# A nanobody against an archaeal HEPN domain protein

The starting design was a nanobody, a single antibody domain with three binding loops called CDR1, CDR2 and CDR3. It had no reliable modelled position on its target, a HEPN domain-containing protein from Archaea. All structures and binding effects described here were computed, not measured.

Target sequence: MDIEECYSKGFIRKTSIDKELMKSLVKMSESKIIAINSAKIDEITISAYVSMAYDALREILEAICIGKGYKVTSHQCIGELLKTITLNFEYVEFDRMRYIRNGINYYGKEIDLEQGKELLQKILALRVKIKERELKN

Starting nanobody: QVQLVEYGGGSVQAGGYLRLSCVASGSNIIIDEGGWYRQAPGKERELVASINNDLNTYYADSVKGRFTISRDNAKNTVYLQMNSLKPEDTAVYYCAAVIRGRYHQIYWGQGTQVTVSS

A model of the two together, with the target as the first chain:
């Protein structure tokens, strides 16, 4: 789905800037990080924490979109929009993370523990990098 | 229609300085985010610095402490002050901008050559 399709289907809409929603999204993201940092991660739990880390990243990305005056209701369309409203968005990396998370959540795919730990750390690192670059001040 | 024009490129000796300007023209232009990319021959284009409308800045590690990005919204202009220039800073520098209300694309300037001789 390209950006024109995202707009025509209503997955991206222009809106007023909502700073309270931005703050709430960031707080929700931070709460997930706290939970992940306290977690016992093993073969049984790795998929849940990868999904949680992805959601924490997505909340930062949604906060960025809200801060620029856009509401986005599709995970694919978040990425398409960020390519056009921010410089230097890590689209390929994000789109791969979204793809893997969908496999876990909707198709019951298992992730190898060591590969899952690596992915988890990549998601967490990307989240911090983007938050610092776009939301620091 | 939006046009970005770069100014201030040129040749300097290592240790020198240049200031690049990028002027956005068009009706009702609001720069949401402005930045500078560079591309050396045979290399990929890289983001050097950016600044958004809240004045949050980003710098590539290779230029931190030497380059400063700034903006003048009244003039629709983004500046890159380049100090302590090195031969490896030699590249074509491109202005890039996200324009509010024109969110289907990022806008690009034509590029300006910066050459730093040893």
């Amino acid at each position: 789905m390209d950006i024109e399709e995202c707009y025509s289907k209503g997955f991206i809409r222009k809106t007023s800037i909502d700073k309270e929603l931005m703050k709430s999204l960031v707080k929700m993201s931070e709460s997930k990080i706290i939970a992940i940092n306290s977690a016992k991660i093993d073969e049984i739990t790795i998929s849940a924490y990868v999904s949680m880390a992805y959601d924490a990243l997505r909340e930062i990305l949604e906060a960025i979109c809200i801060g620029k005056g856009y509401k986005v209701t599709s995970h694919q369309c978040i990425g398409e929009l960020l390519k056009t409203i921010t410089l230097n968005f890590e689209y390929v990396e994000f789109d791969r993370m979204r793809y893997i998370r969908n496999g876990i959540n909707y198709y019951g795919k298992e992730i190898d523990l060591e590969q899952g730990k690596e992915l988890l750390q990549k998601i967490l690192a990307l989240r911090v990098k983007i938050k610092e670059r776009e939301l620091k001040n | 229609q939006v046009q970005l024009v770069e100014y201030g490129g040129g040749s300097v000796q290592a240790g020198g300085y240049l200031r690049l300007s990028c002027v956005a023209s068009g009706s009702n232009i609001i720069i949401d985010e402005g930045g500078w990319y560079r591309q050396a021959p045979g290399k990929e284009r890289e983001l050097v610095a950016s600044i958004n409308n809240d004045l949050n800045t980003y710098y590539a590690d290779s230029v931190k402490g030497r380059f400063t990005i700034s903006r003048d919204n009244a003039k629709n202009t983004v500046y890159l002050q380049m100090n302590s220039l090195k031969p490896e800073d030699t590249a074509v520098y491109y202005c890039a901008a996200v324009i509010r209300g024109r969110y289907h694309q990022i806008y690009w300037g034509q590029g300006t050559q910066v050459t730093v001789s040893s």

Residues are numbered sequentially along each chain, without an antibody numbering scheme. Every substitution was in the nanobody, and each trial was built on and compared with the parent, the best design up to that point.

## Positions across the three loops

Trial 1 made Asp32Gln in CDR1, exchanging a negative charge for a longer, neutral amide. With the parent's placement uncertain, Asp32 had no assignable partner. Predicted binding was reduced, and the variant was no more securely placed, so contacts offered no explanation.

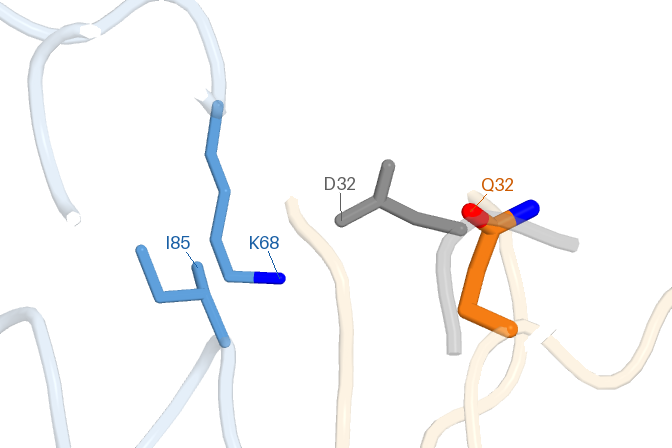
Asp32Gln near target Lys68 and Ile85, with the old side chain gray, the new one orange and target residues blue. Dashes in these pictures mark polar contacts in a single prediction; some don't hold up in repeat predictions, and the text doesn't count them.

Trial 2 combined Glu33Asp, which shortened an acidic side chain in CDR1, with Tyr58Leu, which removed an aromatic ring from CDR2. Neither original residue had known contacts. The pair came out behind in the prediction, again without a dependable binding mode.

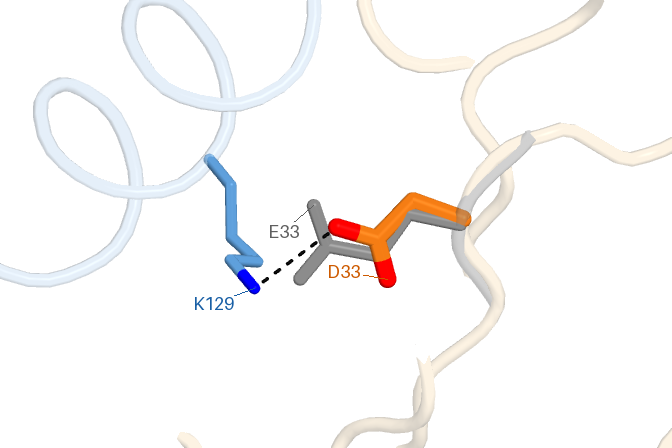
Glu33Asp near target Lys129, with the old binder laid onto the new pose.

Trial 3 changed three CDR3 residues whose partners were likewise unknown. Ala96Ile and Val98Leu added hydrophobic bulk, while Tyr103Gln replaced a ring with an amide. The set was expected to hurt binding. The nanobody's position stayed unresolved, and no one substitution could be blamed.

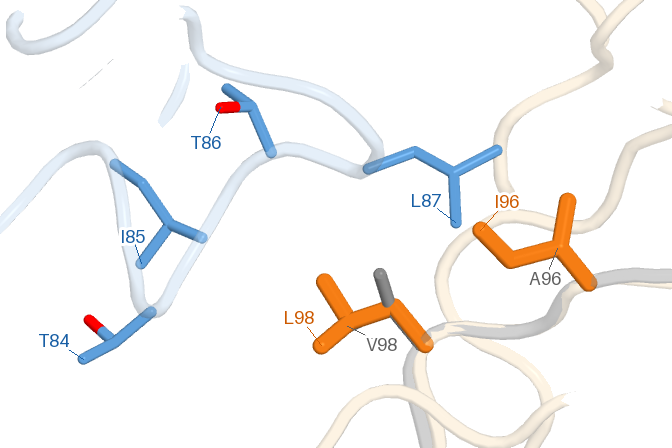
Val98Leu and Ala96Ile near target Thr84, Ile85, Thr86 and Leu87, with the old binder laid onto the new pose.

Trial 4 joined Asn52Asp and Leu55Gly in CDR2 to His104Phe in CDR3, adding a charge, deleting a side chain and making a ring less polar. No contacts could be assigned to the old residues. The combination was predicted to diminish binding, and it yielded no trustworthy interface to show why.

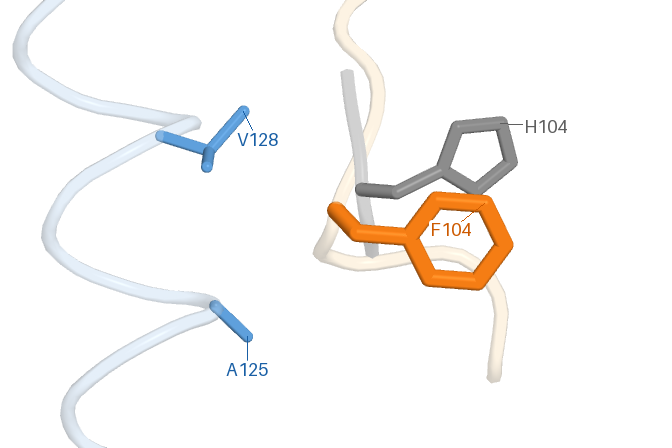
His104Phe near target Ala125 and Val128, with the old binder laid onto the new pose.

In trial 5, Ile106Glu put a carboxylate in place of a hydrophobic CDR3 residue with no established partner. This was expected to reduce affinity. Charged groups are costly to bury, but the placement remained too uncertain to say whether that mattered here.

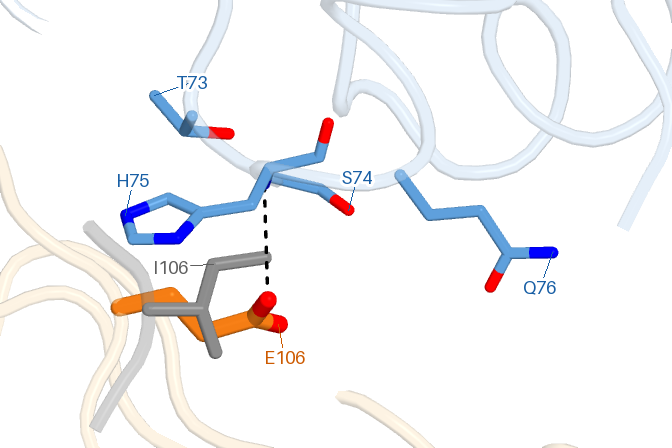
Ile106Glu near target Thr73, Ser74, His75 and Gln76, with the old binder laid onto the new pose.

Trial 6 paired Tyr58Leu with Arg100Ala, which stripped a long, basic side chain from CDR3. What either old residue touched was undetermined. The variant fell behind the parent in the prediction and did not settle on the target.

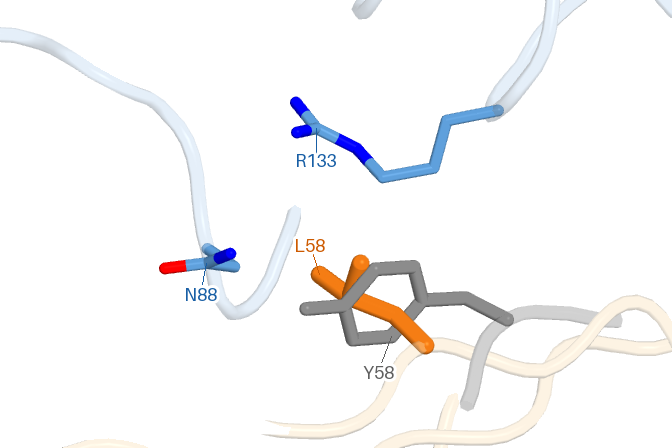
Tyr58Leu near target Asn88 and Arg133.

Trial 7 made CDR3 more polar through Tyr103His and Ile106Thr, both at positions without defined contacts. Predicted binding was reduced, with no reliable arrangement from which to read a cause. The starting design remained the parent.

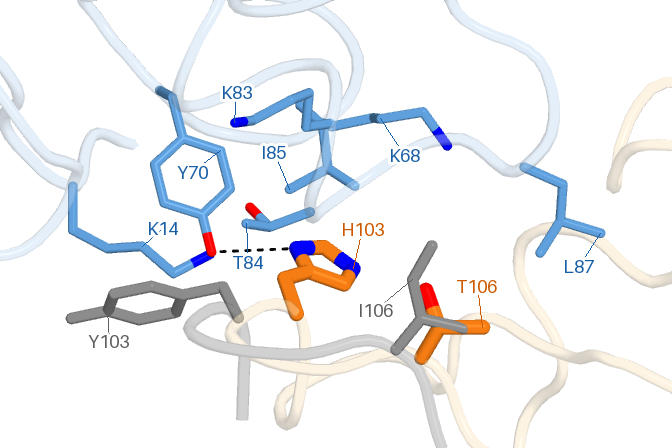
Tyr103His and Ile106Thr near target Lys14, Lys68, Tyr70, Lys83, Thr84, Ile85 and Leu87.

## CDR2 and the middle of CDR3

Trial 8 made Asp54Trp, replacing a small CDR2 acid that had no identifiable partner with a large aromatic side chain. The substitution was expected to enhance affinity, and it was carried forward. The nanobody now had a defined position, with Trp54 resting against Lys136 in the target's C-terminal tail. Although lysine ends in a charge, its stem is hydrocarbon and can lie along an indole ring. That broad surface probably provided an anchor that aspartate could not.

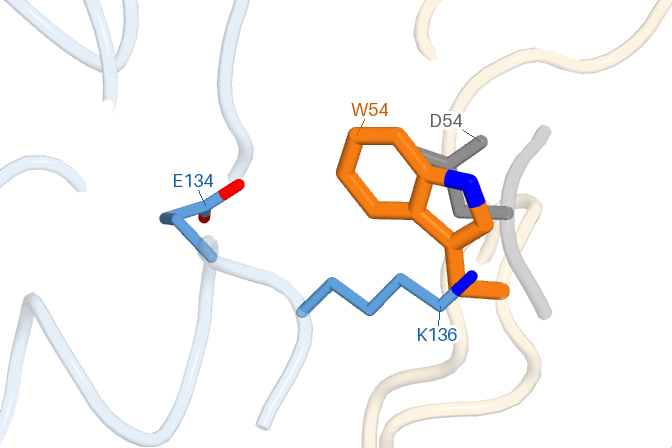
Asp54Trp near target Glu134 and Lys136.

Trial 9 rewrote three consecutive CDR3 positions with Arg102Glu, Tyr103Arg and His104Leu. In the parent, Arg102 had no persistent target contact. Tyr103 lay against target Tyr70 and Ile85 and made a backbone hydrogen bond to target Thr84, while His104 only grazed target Glu4, Tyr7 and Thr84. Predicted binding was improved, and all three substitutions were kept.

The loop had redistributed its contacts. Leu104 took over the patch at target Tyr70 and Ile85, also packing on target Lys68 and making a backbone hydrogen bond to Tyr70. Arg103 formed a salt bridge with Glu4 and lay against Tyr7 on the target's N-terminal helix, while Glu102 brushed target Lys14. Elsewhere, binder Ile106 gained packing on target Thr84, and binder Glu33 left target Thr86. A plausible reading was that leucine covered the nonpolar patch while arginine added a charge pair beside it, though this trial could not divide the credit.

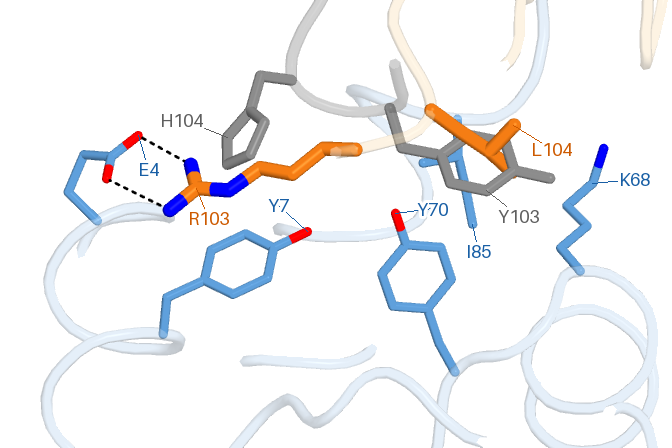
Tyr103Arg and His104Leu near target Glu4, Tyr7, Lys68, Tyr70 and Ile85, with the old binder laid onto the new pose.

Trial 10 tested Leu55Gly alone, at a CDR2 position with no lasting target contact. The variant came out ahead in the prediction and became the parent. Gly55 made no steady contact either, but its neighbor Asn56 gained a hydrogen bond to the backbone of target Glu132. Glycine permits backbone angles that are difficult for other residues, so it may have let the loop settle more comfortably. The same substitution had been part of the unfavorable set in trial 4, with different companions and without Trp54, which showed how little a group's result said about each member.

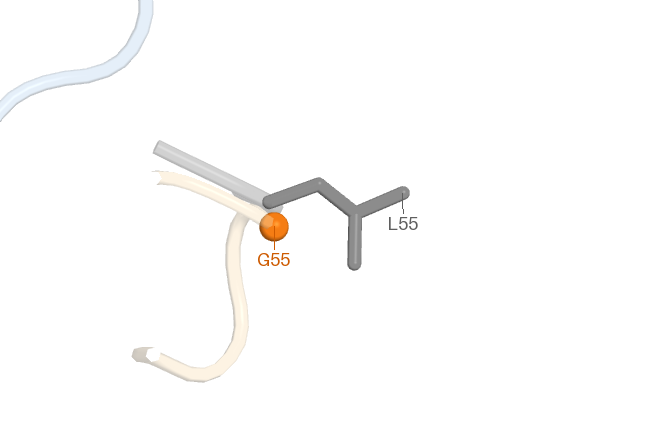
Leu55Gly, with no target residue close enough to be drawn.

## CDR3 positions 99 to 103

Trial 11 combined Glu102Arg with Arg103Ile. Glu102 had only skimmed target Lys14, whereas Arg103 paired with target Glu4 and leaned on target Tyr7. The two changes were predicted to diminish binding. Ile103 still packed on Tyr7 but could not form the salt bridge, and Arg102 made a backbone hydrogen bond to Lys14. Loss of the charge pair was the likeliest cause, although a positive charge near Lys14 may also have contributed.

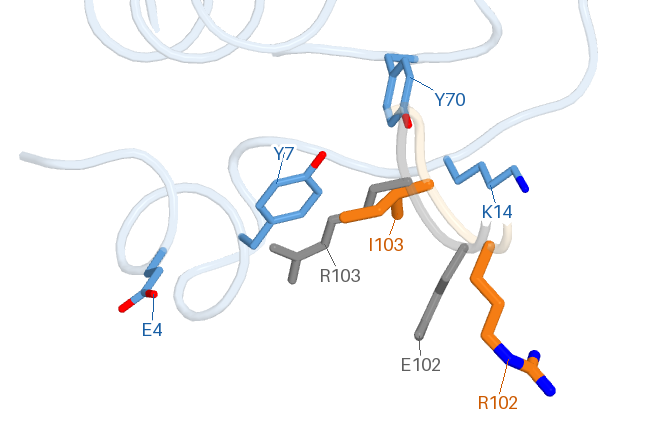
Arg103Ile and Glu102Arg near target Glu4, Tyr7, Lys14 and Tyr70.

In trial 12, Gly101Pro put a rigid ring in place of a flexible residue that made only glancing contact with target Lys14. The change was expected to hurt binding. Pro101 had no stable contact, and its effects spread along the loop: Arg103 lost target Glu4 and Tyr7, and Leu104 left target Lys68 and picked up Tyr7. Binder Glu33 regained packing on target Thr86. Proline probably disfavored the backbone shape that held Arg103 and Leu104 against their partners.

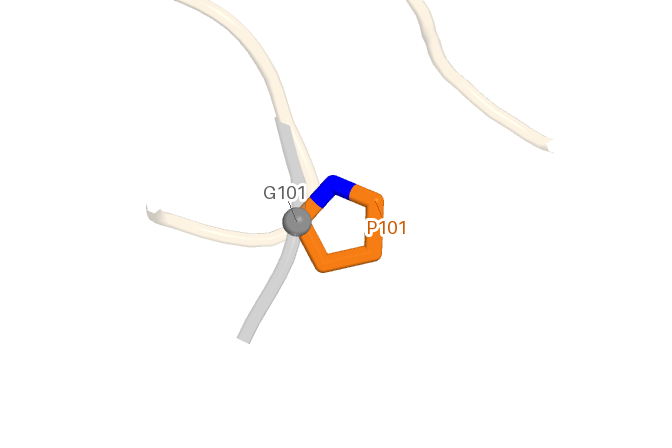
Gly101Pro, with no target residue near enough to be drawn.

Trial 13 made Ile99Val, trimming one carbon from a residue that did not consistently touch the target. Predicted binding was essentially unchanged, and the parent kept Ile99. Valine also stayed clear of the target, so the small trim apparently removed nothing the interface relied on.

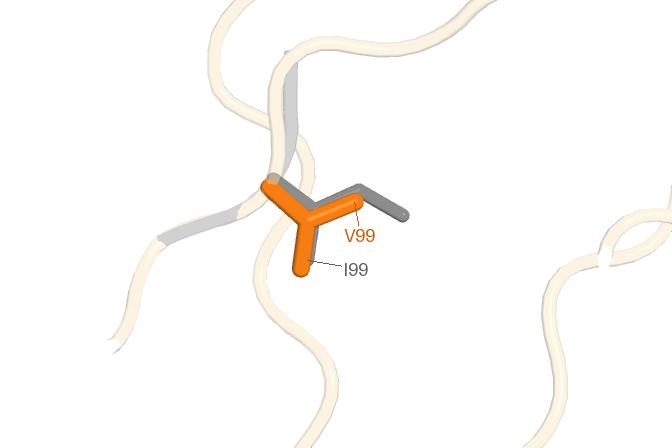
Ile99Val, with no target residue in drawing range.

Trial 14 made Arg103Tyr, restoring the original residue at the position that engaged target Glu4 and Tyr7. The reversion was expected to reduce affinity. Tyr103 returned to target Tyr70 and Ile85, packed on target Lys68 and made its backbone hydrogen bond to target Thr84. Leu104 lost its packing on Lys68 and Tyr70 and its hydrogen bond to Tyr70, moving against Tyr7, while binder Glu33 again touched target Thr86. Tyrosine and leucine seemed to compete for one patch, whereas arginine had a site of its own. This single change supported a real contribution from Arg103 when Leu104 was its neighbor.

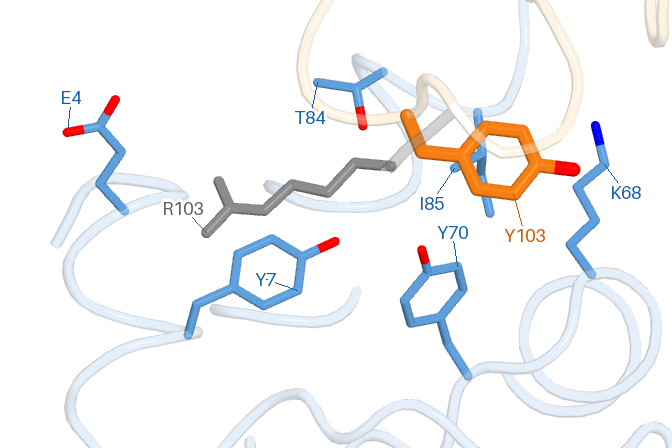
Arg103Tyr near target Glu4, Tyr7, Lys68, Tyr70, Thr84 and Ile85.

## The flanks of the loops

Trial 15 brought together Asn56Lys, Arg103Ser and Ile106Pro. In the parent, Asn56 hydrogen-bonded to the backbone of target Glu132 and Leu135 and packed on target Arg133. Arg103 held target Glu4 and Tyr7, and Ile106 lay on target Thr84 and Leu87. The variant came out far behind in the prediction.

Lys56 barely reached Glu132 and Arg133. Ser103 hydrogen-bonded to Tyr7, packed on target Tyr70 and made a backbone hydrogen bond to Thr84, but the salt bridge was gone. Pro106 retained the partners of isoleucine. In addition, binder Glu33 lost its salt bridge with target Lys68, and Leu104 lost both its packing on Lys68 and its hydrogen bond to Tyr70. The large drop probably reflected disruption in all three loops at once, and could not be assigned to one substitution.

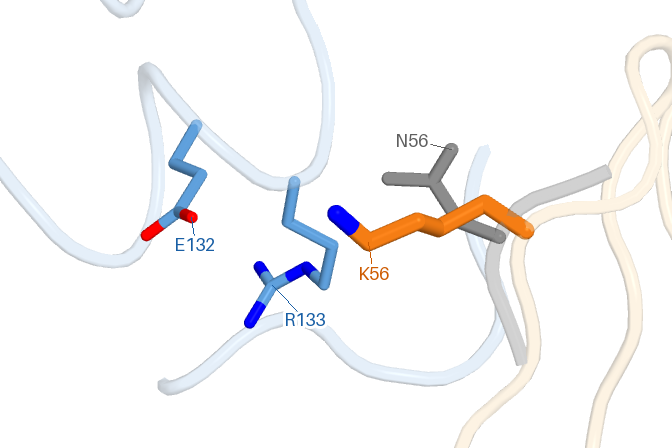
Asn56Lys near target Glu132 and Arg133, with the old binder laid onto the new pose.

Trial 16 paired Ile30Arg in CDR1 with Gln105Ala in CDR3. Ile30 had no regular target contact, and Gln105 just brushed target Thr84. Together the substitutions were predicted to boost binding, and both were retained. Arg30 still lacked a steady partner and Ala105 still only brushed Thr84, so the differences lay elsewhere. Framework Tyr37 gained a hydrogen bond to target Asn88, binder Asn52 gained one to the backbone of target Leu135, and binder Asn53 packed on target Lys68. Asn56 gave up its bond to target Glu132. The nanobody may have shifted into a better fit, but the contacts did not reveal how, or which substitution was responsible.

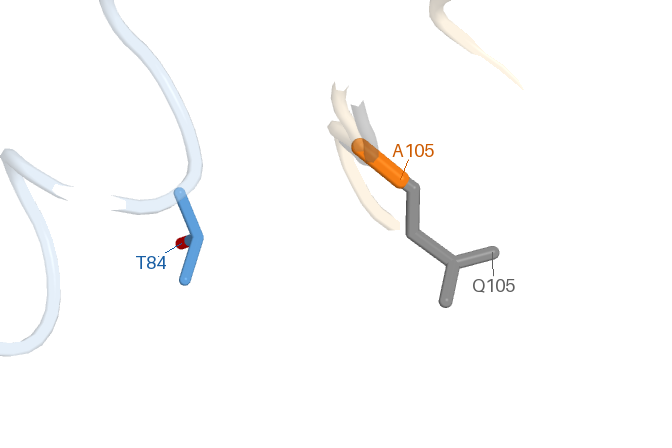
Gln105Ala near target Thr84.

Trial 17 made Ala97Ser and Arg100Tyr in CDR3. Ala97 lightly touched target Leu87, and Arg100 hydrogen-bonded to the backbone of target Lys68. Predicted binding was reduced. Ser97 had no sustained contact, and Tyr100 merely grazed Lys68. The Asn52 bond to target Leu135 and the Asn53 packing on Lys68 disappeared, and Tyr37 switched to the backbone of target Asn88. Arginine's flexible reach and hydrogen-bond donors may have suited the Lys68 backbone better than a stiff ring, though Ala97Ser could have shared in the loss.

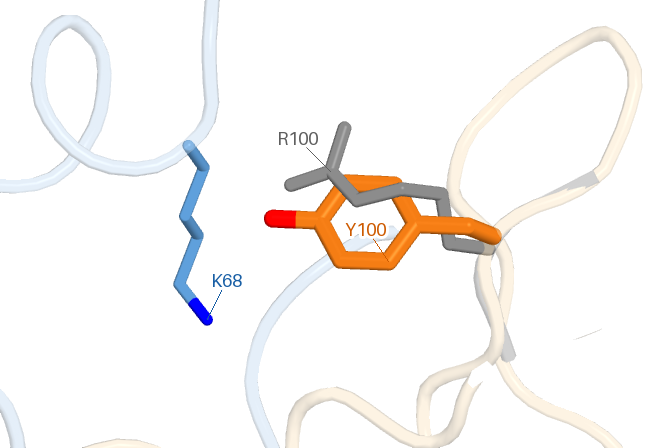
Arg100Tyr near target Lys68.

## The assembled interface

The best design was that of trial 16, carrying Ile30Arg, Asp54Trp, Leu55Gly, Arg102Glu, Tyr103Arg, His104Leu and Gln105Ala. It came out far ahead of the start in the prediction, with a confidently modelled interface.

Final nanobody: QVQLVEYGGGSVQAGGYLRLSCVASGSNIRIDEGGWYRQAPGKERELVASINNWGNTYYADSVKGRFTISRDNAKNTVYLQMNSLKPEDTAVYYCAAVIRGERLAIYWGQGTQVTVSS

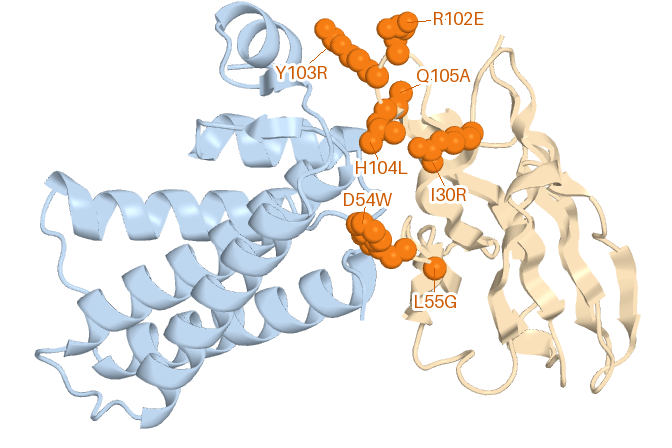
The whole final complex, with the target pale blue, the binder pale orange and side chains that differ from the start as orange spheres.

## What the predictions favored at this surface

At the target's C-terminal end, the predictions favored a large aromatic residue at binder position 54. In the final complex, Trp54 packed on target Lys19, Met22, Gly67, Leu135 and Lys136. Glycine was preferred to leucine at 55, and the amides of Asn52 and Asn56 hydrogen-bonded to the target backbone between Arg133 and Leu135.

Target Lys68 was a meeting point for all three loops. It formed salt bridges with binder Asp32 and Glu33, packed against Asn53 and Leu104, and offered its backbone to Arg100. This argued for keeping acids at 32 and 33 and a long hydrogen-bond donor at 100, although those positions were changed only in groups or before the nanobody had a defined position.

In CDR3, the predictions favored arginine at 103 for target Glu4 and Tyr7, beside an aliphatic residue at 104 for target Tyr70 and Ile85. Hydrophobic Val98 and Ile106 covered the target's stretch from Thr84 to Leu87, and framework Tyr37 and Leu47 met target Asn88. The changes to avoid were proline at 101, a competing tyrosine at 103, and combinations that removed the charge pair with Glu4 or the backbone hydrogen bonds of Asn56.